Client: The target is the FAD assembly factor SdhE from Gammaproteobacteria: MRELDRLLERWLEQGWRASPTDEREAFLRLLDSEDDRLWKWFLGHERSDDPQVDALVQRIRSLPH

The starting antibody Fv is: VH: QVQLVQSGAEVKKPGASVKVSCKASGYTSTLVQINWMRQAPGQGLEWMGWIFFGTGVTKYADKFQGRVTFTLDTSISTAYMELSRLRSDDTAVYYCARRVLFDPPEFAYWGQGTLVTVSS VL: DVVMTQSPLSLPVTLGQPASISCRSSQSLLYSDGNNYLHWYLQKPGQSPQLLIYKASNRASGVPDRFSGSGSGTDFTLKISRVEAEDVGVYYCMQSFENPRTFGQGTKLEIK

Structure prediction before any mutation:
């Protein structure tokens, strides 16, 4: 879904370099996750059971357009 | 059409290093993760780790931590796998496989494989 | 690590007959979303692996409907309703429930 691509790409451009160590580590765990799960998390249909991954997903989802 | 084209076969001596390339083409997404697997002769498949094009971050399987390095040249859509301090049991066909975030299924596309032979 | 165990390891089949391959995982691959993160690949002689079935039961694009996958939790089955000559090769199950991704040891299918 192209809208999800843009959302994640924006965070990579705006937020990744300034991310604290815990958030960067959560991103690595996010990248290990299956794509169907990523879809559901970013669409808001499901929450990750990893609190740090969930916090990261919610931060990325909340970025201004 | 998605294609992953790997560099050619290599013959190495124990203690040397090898660098295998994997060029990805035929895609429009920038959220590419290249995964690396290997298959020793007559054996099954073993996952080695991945590299994410968007940031260059890597994940290595514990078995290979400290001996393997993944790198990128994004200008030519190419990932590299370098394995150091080679041993005879590193003789295998090395494969890259593509994952694009938000684009399941994972590992639908594989490179043709690169045979690395380690012999004295 | 999740251990994937396939049976049989060698499967001679008469052309046109059905075939069945079992895969067992050392832990459940069923996630809270209802999906089983178990996939099937075919490696034809001299080729790289190709995806057949993803998430236990979904056929990948271009895969004939004689291939089907079933199972849940720790027990999974790949079935071929009528084996054809082009089906020769080694079949692998793979789990993506967690890292490291792990593969079964393979099932070599041959026409007898």
């Amino acid at each position: 879904m192209r809208e999800l691509d843009r959302l994640l790409e924006r965070w990579l451009e705006q937020g990744w370099r300034a991310s604290p160590t815990d958030e960067r580590e959560a991103f690595l765990r996010l990248l290990d996750s299956e794509d169907d799960r990523l879809w559901k998390w970013f669409l808001g249909h499901e929450r990750s059971d990893d609190p740090q991954v969930d916090a990261l997903v919610q931060r990325i989802r909340s970025l201004p357009h | 059409q998605v294609q992953l084209v790997q560099s050619g076969a290599e013959v190495k001596k124990p203690g040397a290093s090898v660098k295998v390339s994997c060029k990805a083409s035929g895609y429009t997404s920038t959220l590419v993760q290249i995964n690396w697997m290997r298959q020793a002769p007559g054996q099954g498949l073993e996952w080695m780790g991945w590299i994410f094009f968007g940031t260059g971050v890597t994940k290595y399987a514990d078995k290979f931590q400290g001996r393997v390095t993944f790198t990128l040249d994004t200008s030519i859509s190419t990932a590299y796998m370098e394995l150091s301090r080679l041993r005879s049991d590193d003789t295998a066909v090395y494969y890259c496989a593509r994952r694009v975030l938000f684009d399941p299924p994972e590992f639908a596309y594989w490179g043709q494989g690169t045979l690395v032979t380690v012999s004295s | 690590d999740v251990v994937m165990t396939q049976s049989p390891l060698s499967l001679p089949v008469t052309l046109g007959q059905p075939a069945s391959i079992s895969c067992r995982s050392s832990q459940s691959l069923l996630y809270s979303d209802g999906n089983n993160y178990l996939h099937w690949y075919l490696q034809k002689p001299g080729q790289s692996p190709q995806l057949l079935i993803y998430k236990a039961s979904n056929r990948a694009s271009g895969v004939p409907d004689r291939f089907s996958g079933s199972g849940s939790g720790t027990d999974f089955t790949l079935k071929i309703s009528r084996v054809e000559a082009e089906d020769v090769g080694v079949y692998y199950c793979m789990q993506s429930f967690e890292n490291p991704r792990t593969f079964g040891q393979g099932t070599k299918l041959e026409i007898k």

Consultant: All structures and effects on binding here come from computed models of the complex, not from measurement.

Client: The first candidate changes H:Leu101 to Ile and H:Asp103 to Ser, with H: and L: marking the antibody's heavy and light chains, each numbered sequentially. In CDR-H3, the leucine rests against target Leu31 and Leu38, while the aspartate grazes target Asp35. Would these mutations make the binder better?

Consultant: Probably, yes, and this becomes the baseline. H:Ile101 keeps only target Leu31, and H:Ser103 still grazes Asp35. Nearby, H:Phe102 gains contact with target Asp5, while H:Glu106 loses its hydrogen bond to the target Asp35 backbone. Removing a negative charge beside an acidic residue may help, but neither mutation can be credited alone.

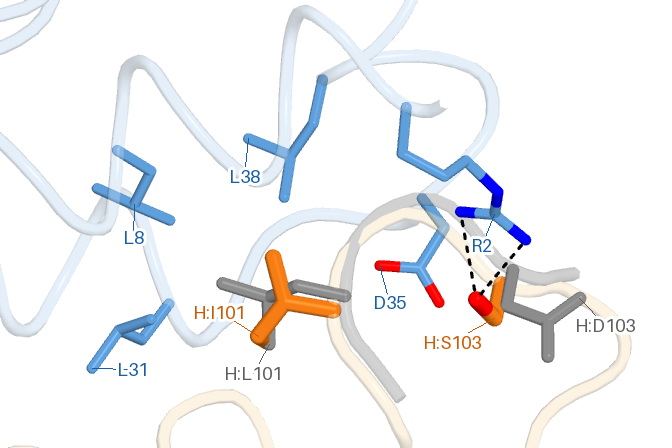
H:Leu101 to Ile and H:Asp103 to Ser near target Leu31, Asp35 and Leu38, with old side chains gray, new ones orange and target residues blue. In every panel, a dashed line is a polar contact in that particular model; the text follows the consensus of the predictions, so the two can differ.

Client: H:Phe102 nestles among target Leu4, Asp5, Leu8, Leu38, Trp39 and Phe42. Is the binder worse than the baseline after H:Phe102 to Leu?

Consultant: Yes, it is predicted to bind far worse. Leucine keeps target Leu4, Leu38 and Trp39 but no longer reaches Asp5, Leu8 or Phe42. It seems too small for this largely hydrophobic pocket, and added hydrogen bonds from the loop's backbone do not compensate.

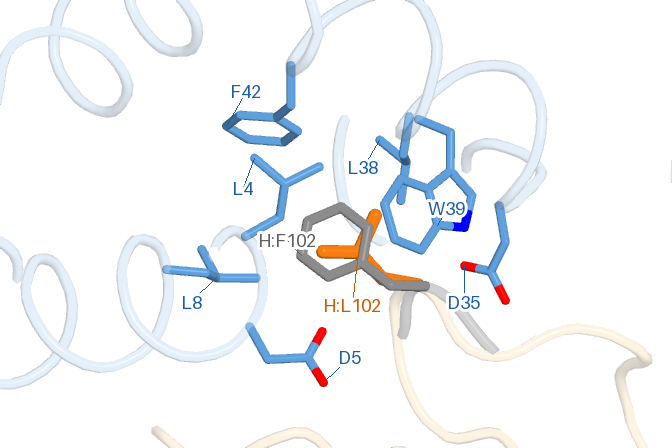
H:Phe102 to Leu among target Leu4, Leu8, Leu38, Trp39 and Phe42.

Client: H:Arg99, in CDR-H3, hydrogen-bonds to the backbone of target Leu31 and Ser33 and forms a salt bridge with Asp35. Does the H:Arg99 to Asn variant bind less well than the baseline?

Consultant: Yes, far less well in the prediction, which cannot place the antibody reliably. Asparagine is neutral and probably too short to reach the arginine's partners.

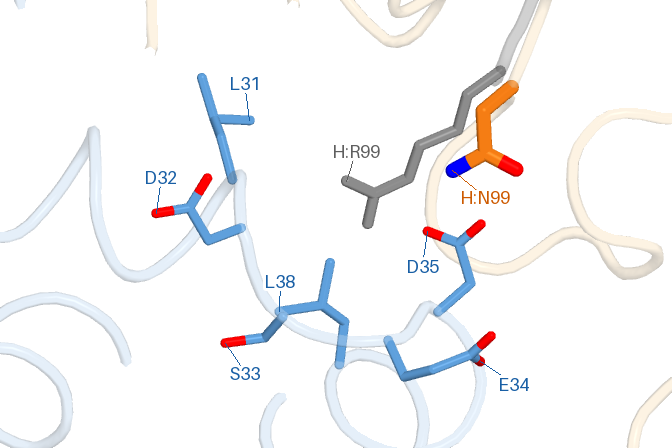
H:Arg99 to Asn, overlaid on the baseline pose, near target Leu31, Ser33 and Asp35.

Client: H:Leu31, in CDR-H1, touches target Asp5, Leu8 and Glu9, and L:Tyr31, in CDR-L1, lies against target Arg37. Would you expect H:Leu31 to Asn with L:Tyr31 to Glu to loosen the binder's hold?

Consultant: Yes, the modelled hold loosens greatly, with no dependable pose to inspect. Both mutations give up packing surface, and glutamate adds negative charge near an acidic region. Either or both could be responsible.

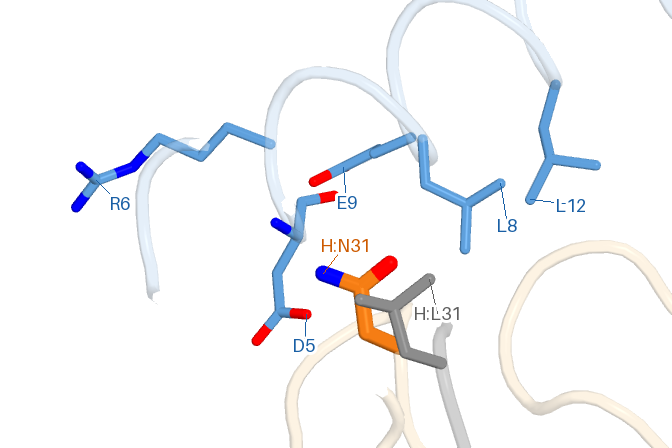
H:Leu31 to Asn beside target Asp5, Leu8 and Glu9.

Client: Take H:Arg99 to Lys with L:Asn35 to Tyr. The arginine holds the target backbone and Asp35, while the CDR-L1 asparagine skims target Asp36 and Lys40. What is your verdict: tighter, looser or the same binding?

Consultant: Looser, as predicted. H:Lys99 keeps the hydrogen bonds to the backbone but loses the salt bridge, and L:Tyr35 only brushes target Lys40. Lysine may be unable to bridge as many partners as arginine's broad tip can, though the tyrosine could share the blame.

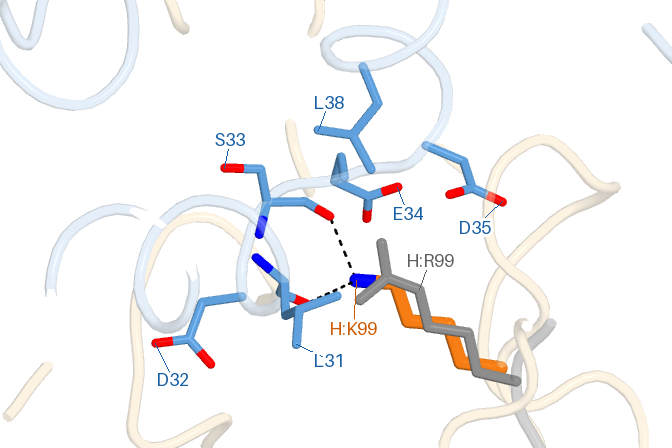
H:Arg99 to Lys near target Leu31, Ser33 and Asp35.

Client: H:Phe52, in CDR-H2, covers target Leu12, Phe27 and Leu31, and H:Phe102 fills the pocket by target Trp39 and Phe42. Would H:Phe52 to Val with H:Phe102 to Tyr improve the binder?

Consultant: Probably not; it looks far worse, and its placement is uncertain. Valine may leave the hydrophobic patch underfilled, and tyrosine may force a hydroxyl into a nonpolar pocket. Their effects cannot be separated.

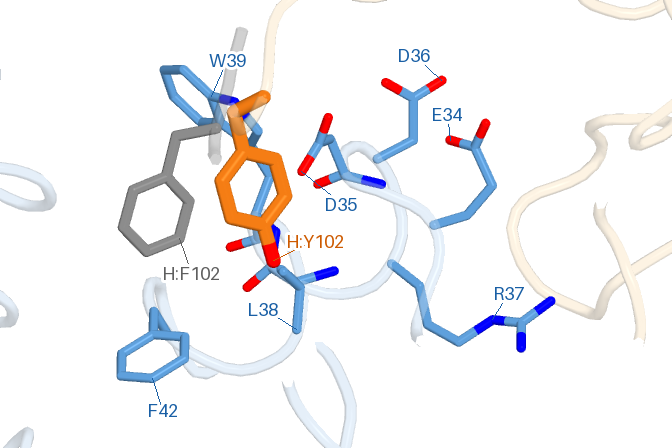
H:Phe102 to Tyr, overlaid on the baseline pose, near target Leu38, Trp39 and Phe42.

Client: H:Ile101 touches target Leu31, and L:Tyr31 touches target Arg37. Does a candidate with H:Ile101 to Phe and L:Tyr31 to Trp bind less well than the baseline?

Consultant: Yes, its computed binding is weaker. Both contacts survive and H:Phe101 also reaches target Leu38, but H:Pro104 comes away from target Asp35. The larger rings might disturb the fit, although the contacts do not clearly explain the decline.

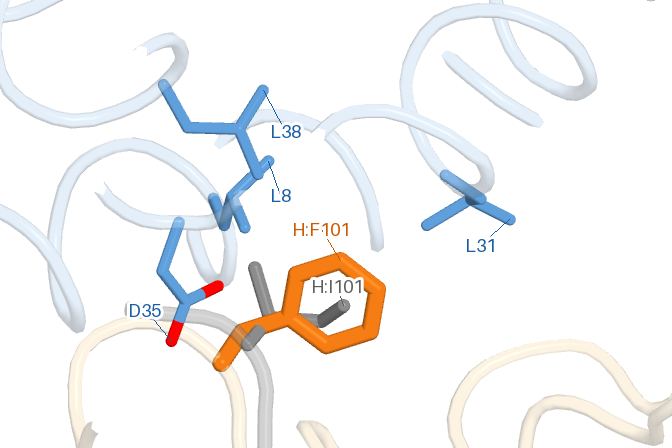
H:Ile101 to Phe among target Leu8, Leu31, Asp35 and Leu38.

Client: Now H:Arg99 to Asn comes with L:Asn99 to His. The arginine engages target Leu31, Ser33 and Asp35, and the CDR-L3 asparagine touches and hydrogen-bonds to target Asp32. Would you expect a looser hold?

Consultant: Yes, a much looser one is predicted, with no trustworthy arrangement of the complex. The heavy-chain mutation is already very costly alone, so this shows only that histidine does not rescue it.

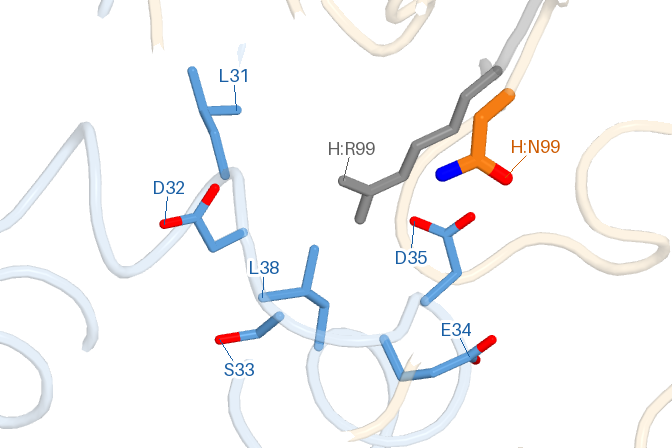
H:Arg99 to Asn, overlaid on the baseline pose, beside target Leu31 through Asp35.

Client: H:Phe52 sits on target Leu12, Phe27 and Leu31, and L:Asn99 bonds to target Asp32. Give a verdict on H:Phe52 to Asn with L:Asn99 to Leu: tighter, looser or the same?

Consultant: Far looser in the model, which leaves the new contacts unresolved. Both mutations plausibly mismatch their surroundings, putting a polar group on a hydrophobic patch and a nonpolar one beside a carboxylate.

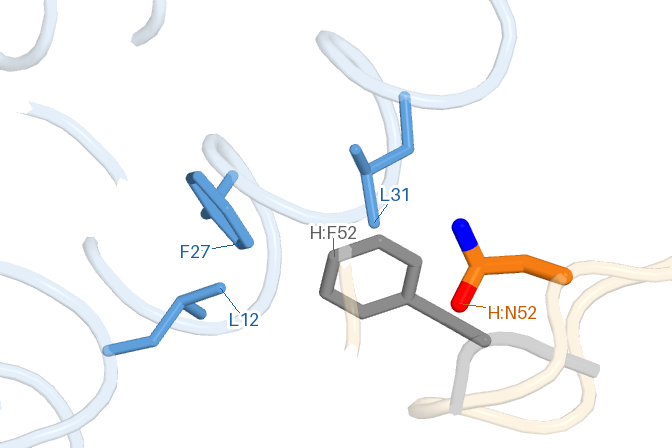
H:Phe52 to Asn beside target Leu12, Phe27 and Leu31.

Client: In CDR-H3, H:Val100 and H:Ser103 make only marginal contact with target Asp35. Would H:Val100 to Leu with H:Ser103 to Tyr make the binder better?

Consultant: Probably not; it looks about unchanged, so the baseline stays. H:Leu100 remains peripheral, while H:Tyr103 leans on target Asp5 and hydrogen-bonds to it. That bond may do little more than replace one with water.

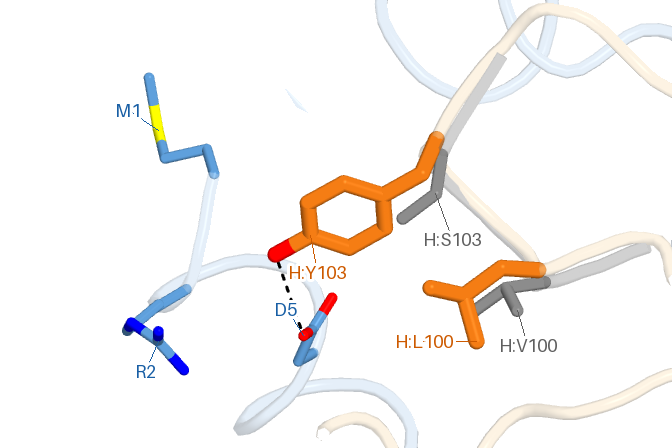
H:Val100 to Leu and H:Ser103 to Tyr with target Met1, Arg2 and Asp5.

Client: H:Val100 hardly meets target Asp35, and H:Glu106, in the same loop, lies close to the like charges of target Glu34 and Asp35. Is the binder worse after H:Val100 to Gln and H:Glu106 to Tyr?

Consultant: No, it is predicted to bind better, and both mutations join the baseline. H:Gln100 only skims target Asp35, as H:Tyr106 does Glu34. L:Asn35 gains a hydrogen bond to target Asp36, though some packing on target Asp32, Glu34 and Asp35 is lost. Relief of charge repulsion is a likely reason, but the glutamine may also contribute.

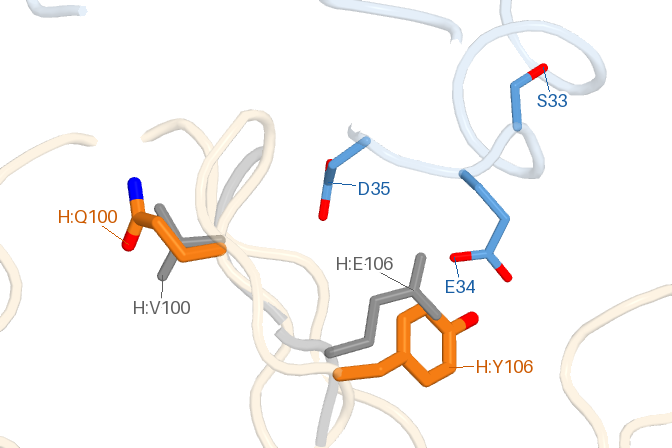
H:Val100 to Gln and H:Glu106 to Tyr near target Ser33, Glu34 and Asp35.

Client: H:Phe52 covers the patch around target Phe27, while L:Phe97, in CDR-L3, just reaches target Glu34. Does the candidate with H:Phe52 to Tyr and L:Phe97 to Tyr bind less well?

Consultant: Yes, it is expected to bind far less well, and no convincing pose emerges. Each mutation adds only a hydroxyl. The one at H:52 is the likelier problem because it would face nonpolar side chains, but the pairing leaves that unproven.

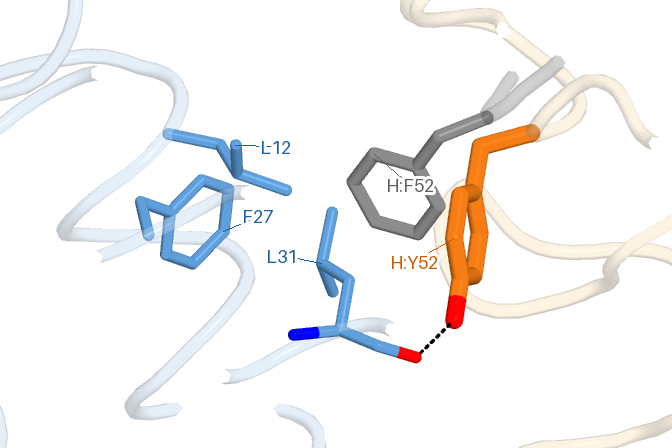
H:Phe52 to Tyr beside target Leu12, Phe27 and Leu31.

Client: Consider H:Phe52 to Ser with L:Lys55 to Ser. The phenylalanine covers that same patch, and the CDR-L2 lysine forms a salt bridge with target Asp36. Would you expect the hold to loosen?

Consultant: Yes, the predicted hold loosens sharply, and the docking is too uncertain to read. Serine offers neither a broad hydrophobic face nor a positive charge, so both interactions probably suffer.

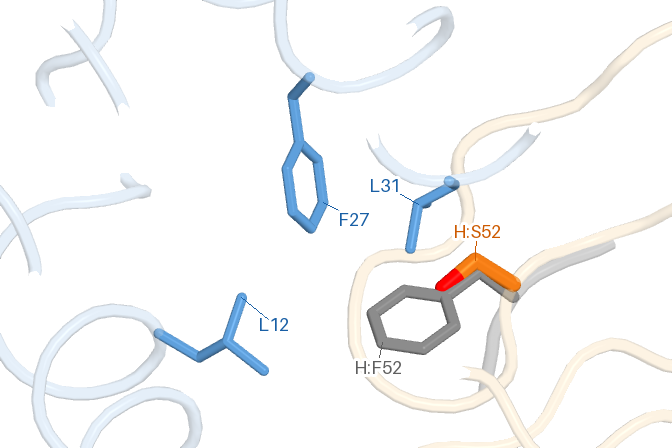
H:Phe52 to Ser, overlaid on the baseline pose, near target Leu12, Phe27 and Leu31.

Client: H:Arg99 still links the backbone of target Leu31 and Ser33 with Asp35. Your verdict on H:Arg99 to Tyr: tighter, looser or the same?

Consultant: Much looser, by prediction, and the antibody has no settled position. Bulk is apparently no substitute, as a rigid, neutral ring lacks arginine's charge and spread of hydrogen-bond donors.

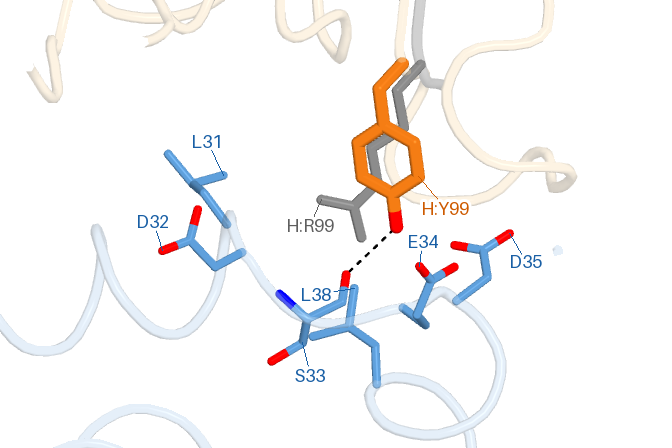
H:Arg99 to Tyr near target Leu31, Ser33 and Asp35.

Client: In the baseline, L:Asp33 of CDR-L1 sits near another negative charge, target Asp36. Would L:Asp33 to Lys make the binder better?

Consultant: Probably, yes, and it is carried into the baseline. L:Lys33 merely brushes target Lys40 and forms no salt bridge. However, L:Tyr31 gains a hydrogen bond to target Glu46, L:Tyr37 gains one to target Asp36, and H:Tyr106 settles against target Glu34. Removing the repulsion may let these residues fit more closely.

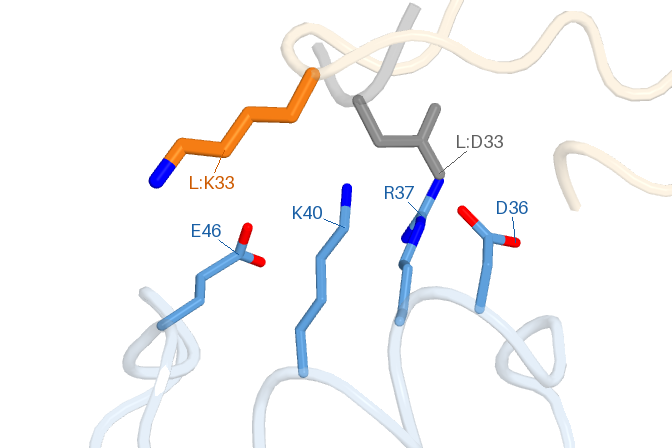
L:Asp33 to Lys near target Asp36, Arg37, Lys40 and Glu46.

Client: H:Gln33, in CDR-H1, hydrogen-bonds to the backbone of target Leu31. Is the binder worse than the baseline after H:Gln33 to Tyr?

Consultant: Yes, its modelled binding is worse. Tyrosine keeps the bond and presses against target Leu31, but H:Ile101 shifts from that residue to target Leu38. H:Phe52 also loses target Leu12, and H:Phe102 loses target Trp39. The ring seems to crowd its neighbours.

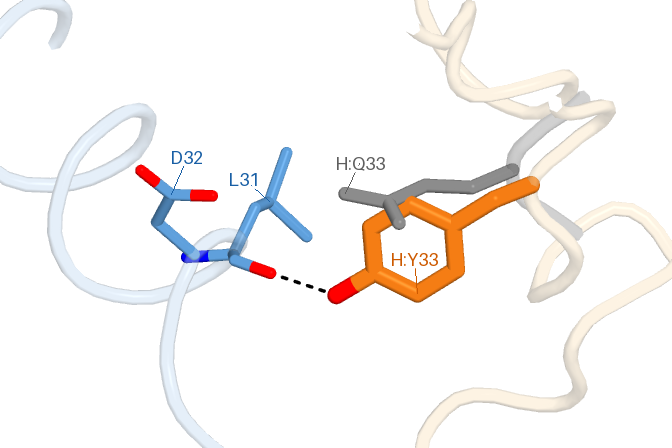
H:Gln33 to Tyr beside target Leu31 and Asp32.

Client: Which design is best overall?

Consultant: The one combining H:Val100 to Gln, H:Leu101 to Ile, H:Asp103 to Ser, H:Glu106 to Tyr and L:Asp33 to Lys. It is predicted to bind far better than the start, with a confidently modelled interface. Its sequence is: VH: QVQLVQSGAEVKKPGASVKVSCKASGYTSTLVQINWMRQAPGQGLEWMGWIFFGTGVTKYADKFQGRVTFTLDTSISTAYMELSRLRSDDTAVYYCARRQIFSPPYFAYWGQGTLVTVSS VL: DVVMTQSPLSLPVTLGQPASISCRSSQSLLYSKGNNYLHWYLQKPGQSPQLLIYKASNRASGVPDRFSGSGSGTDFTLKISRVEAEDVGVYYCMQSFENPRTFGQGTKLEIK

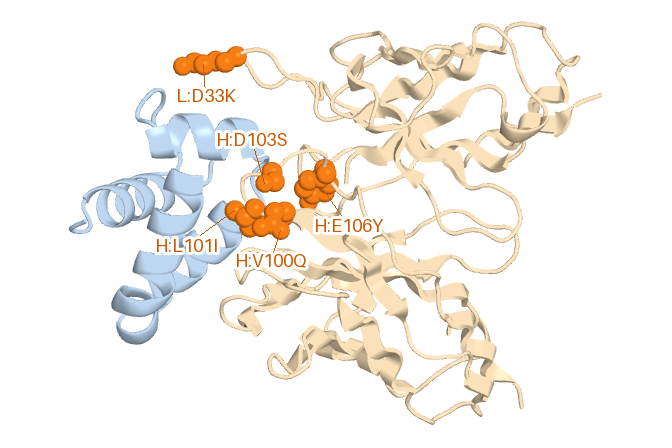
The whole final complex, with the target pale blue, the binder pale orange and side chains that differ from the start as orange spheres.

Client: So what does this target want from a binder?

Consultant: The predictions favor phenylalanine on the hydrophobic faces of its helices: at H:102, in the pocket around target Leu38, Trp39 and Phe42, and at H:52, over target Leu12, Phe27 and Leu31. Candidates with smaller or hydroxyl-bearing replacements fare badly, though only leucine at H:102 appears on its own. They also favor arginine at H:99 and glutamine at H:33 to hydrogen-bond with the target backbone. The arginine's salt bridge is absent from the best design, so that contact may be dispensable.

Around this core, the target's Asp32, Glu34, Asp35 and Asp36 form an acidic stretch, met by lysines at H:59 and L:55 and by hydrogen-bonding residues such as L:Tyr37 and L:Asn99. Every improving candidate removes a nearby acidic side chain, at H:103, H:106 or L:33. The predictions therefore favor neutral or positive residues facing that stretch, while avoiding negative charge there and extra bulk that crowds target Leu31.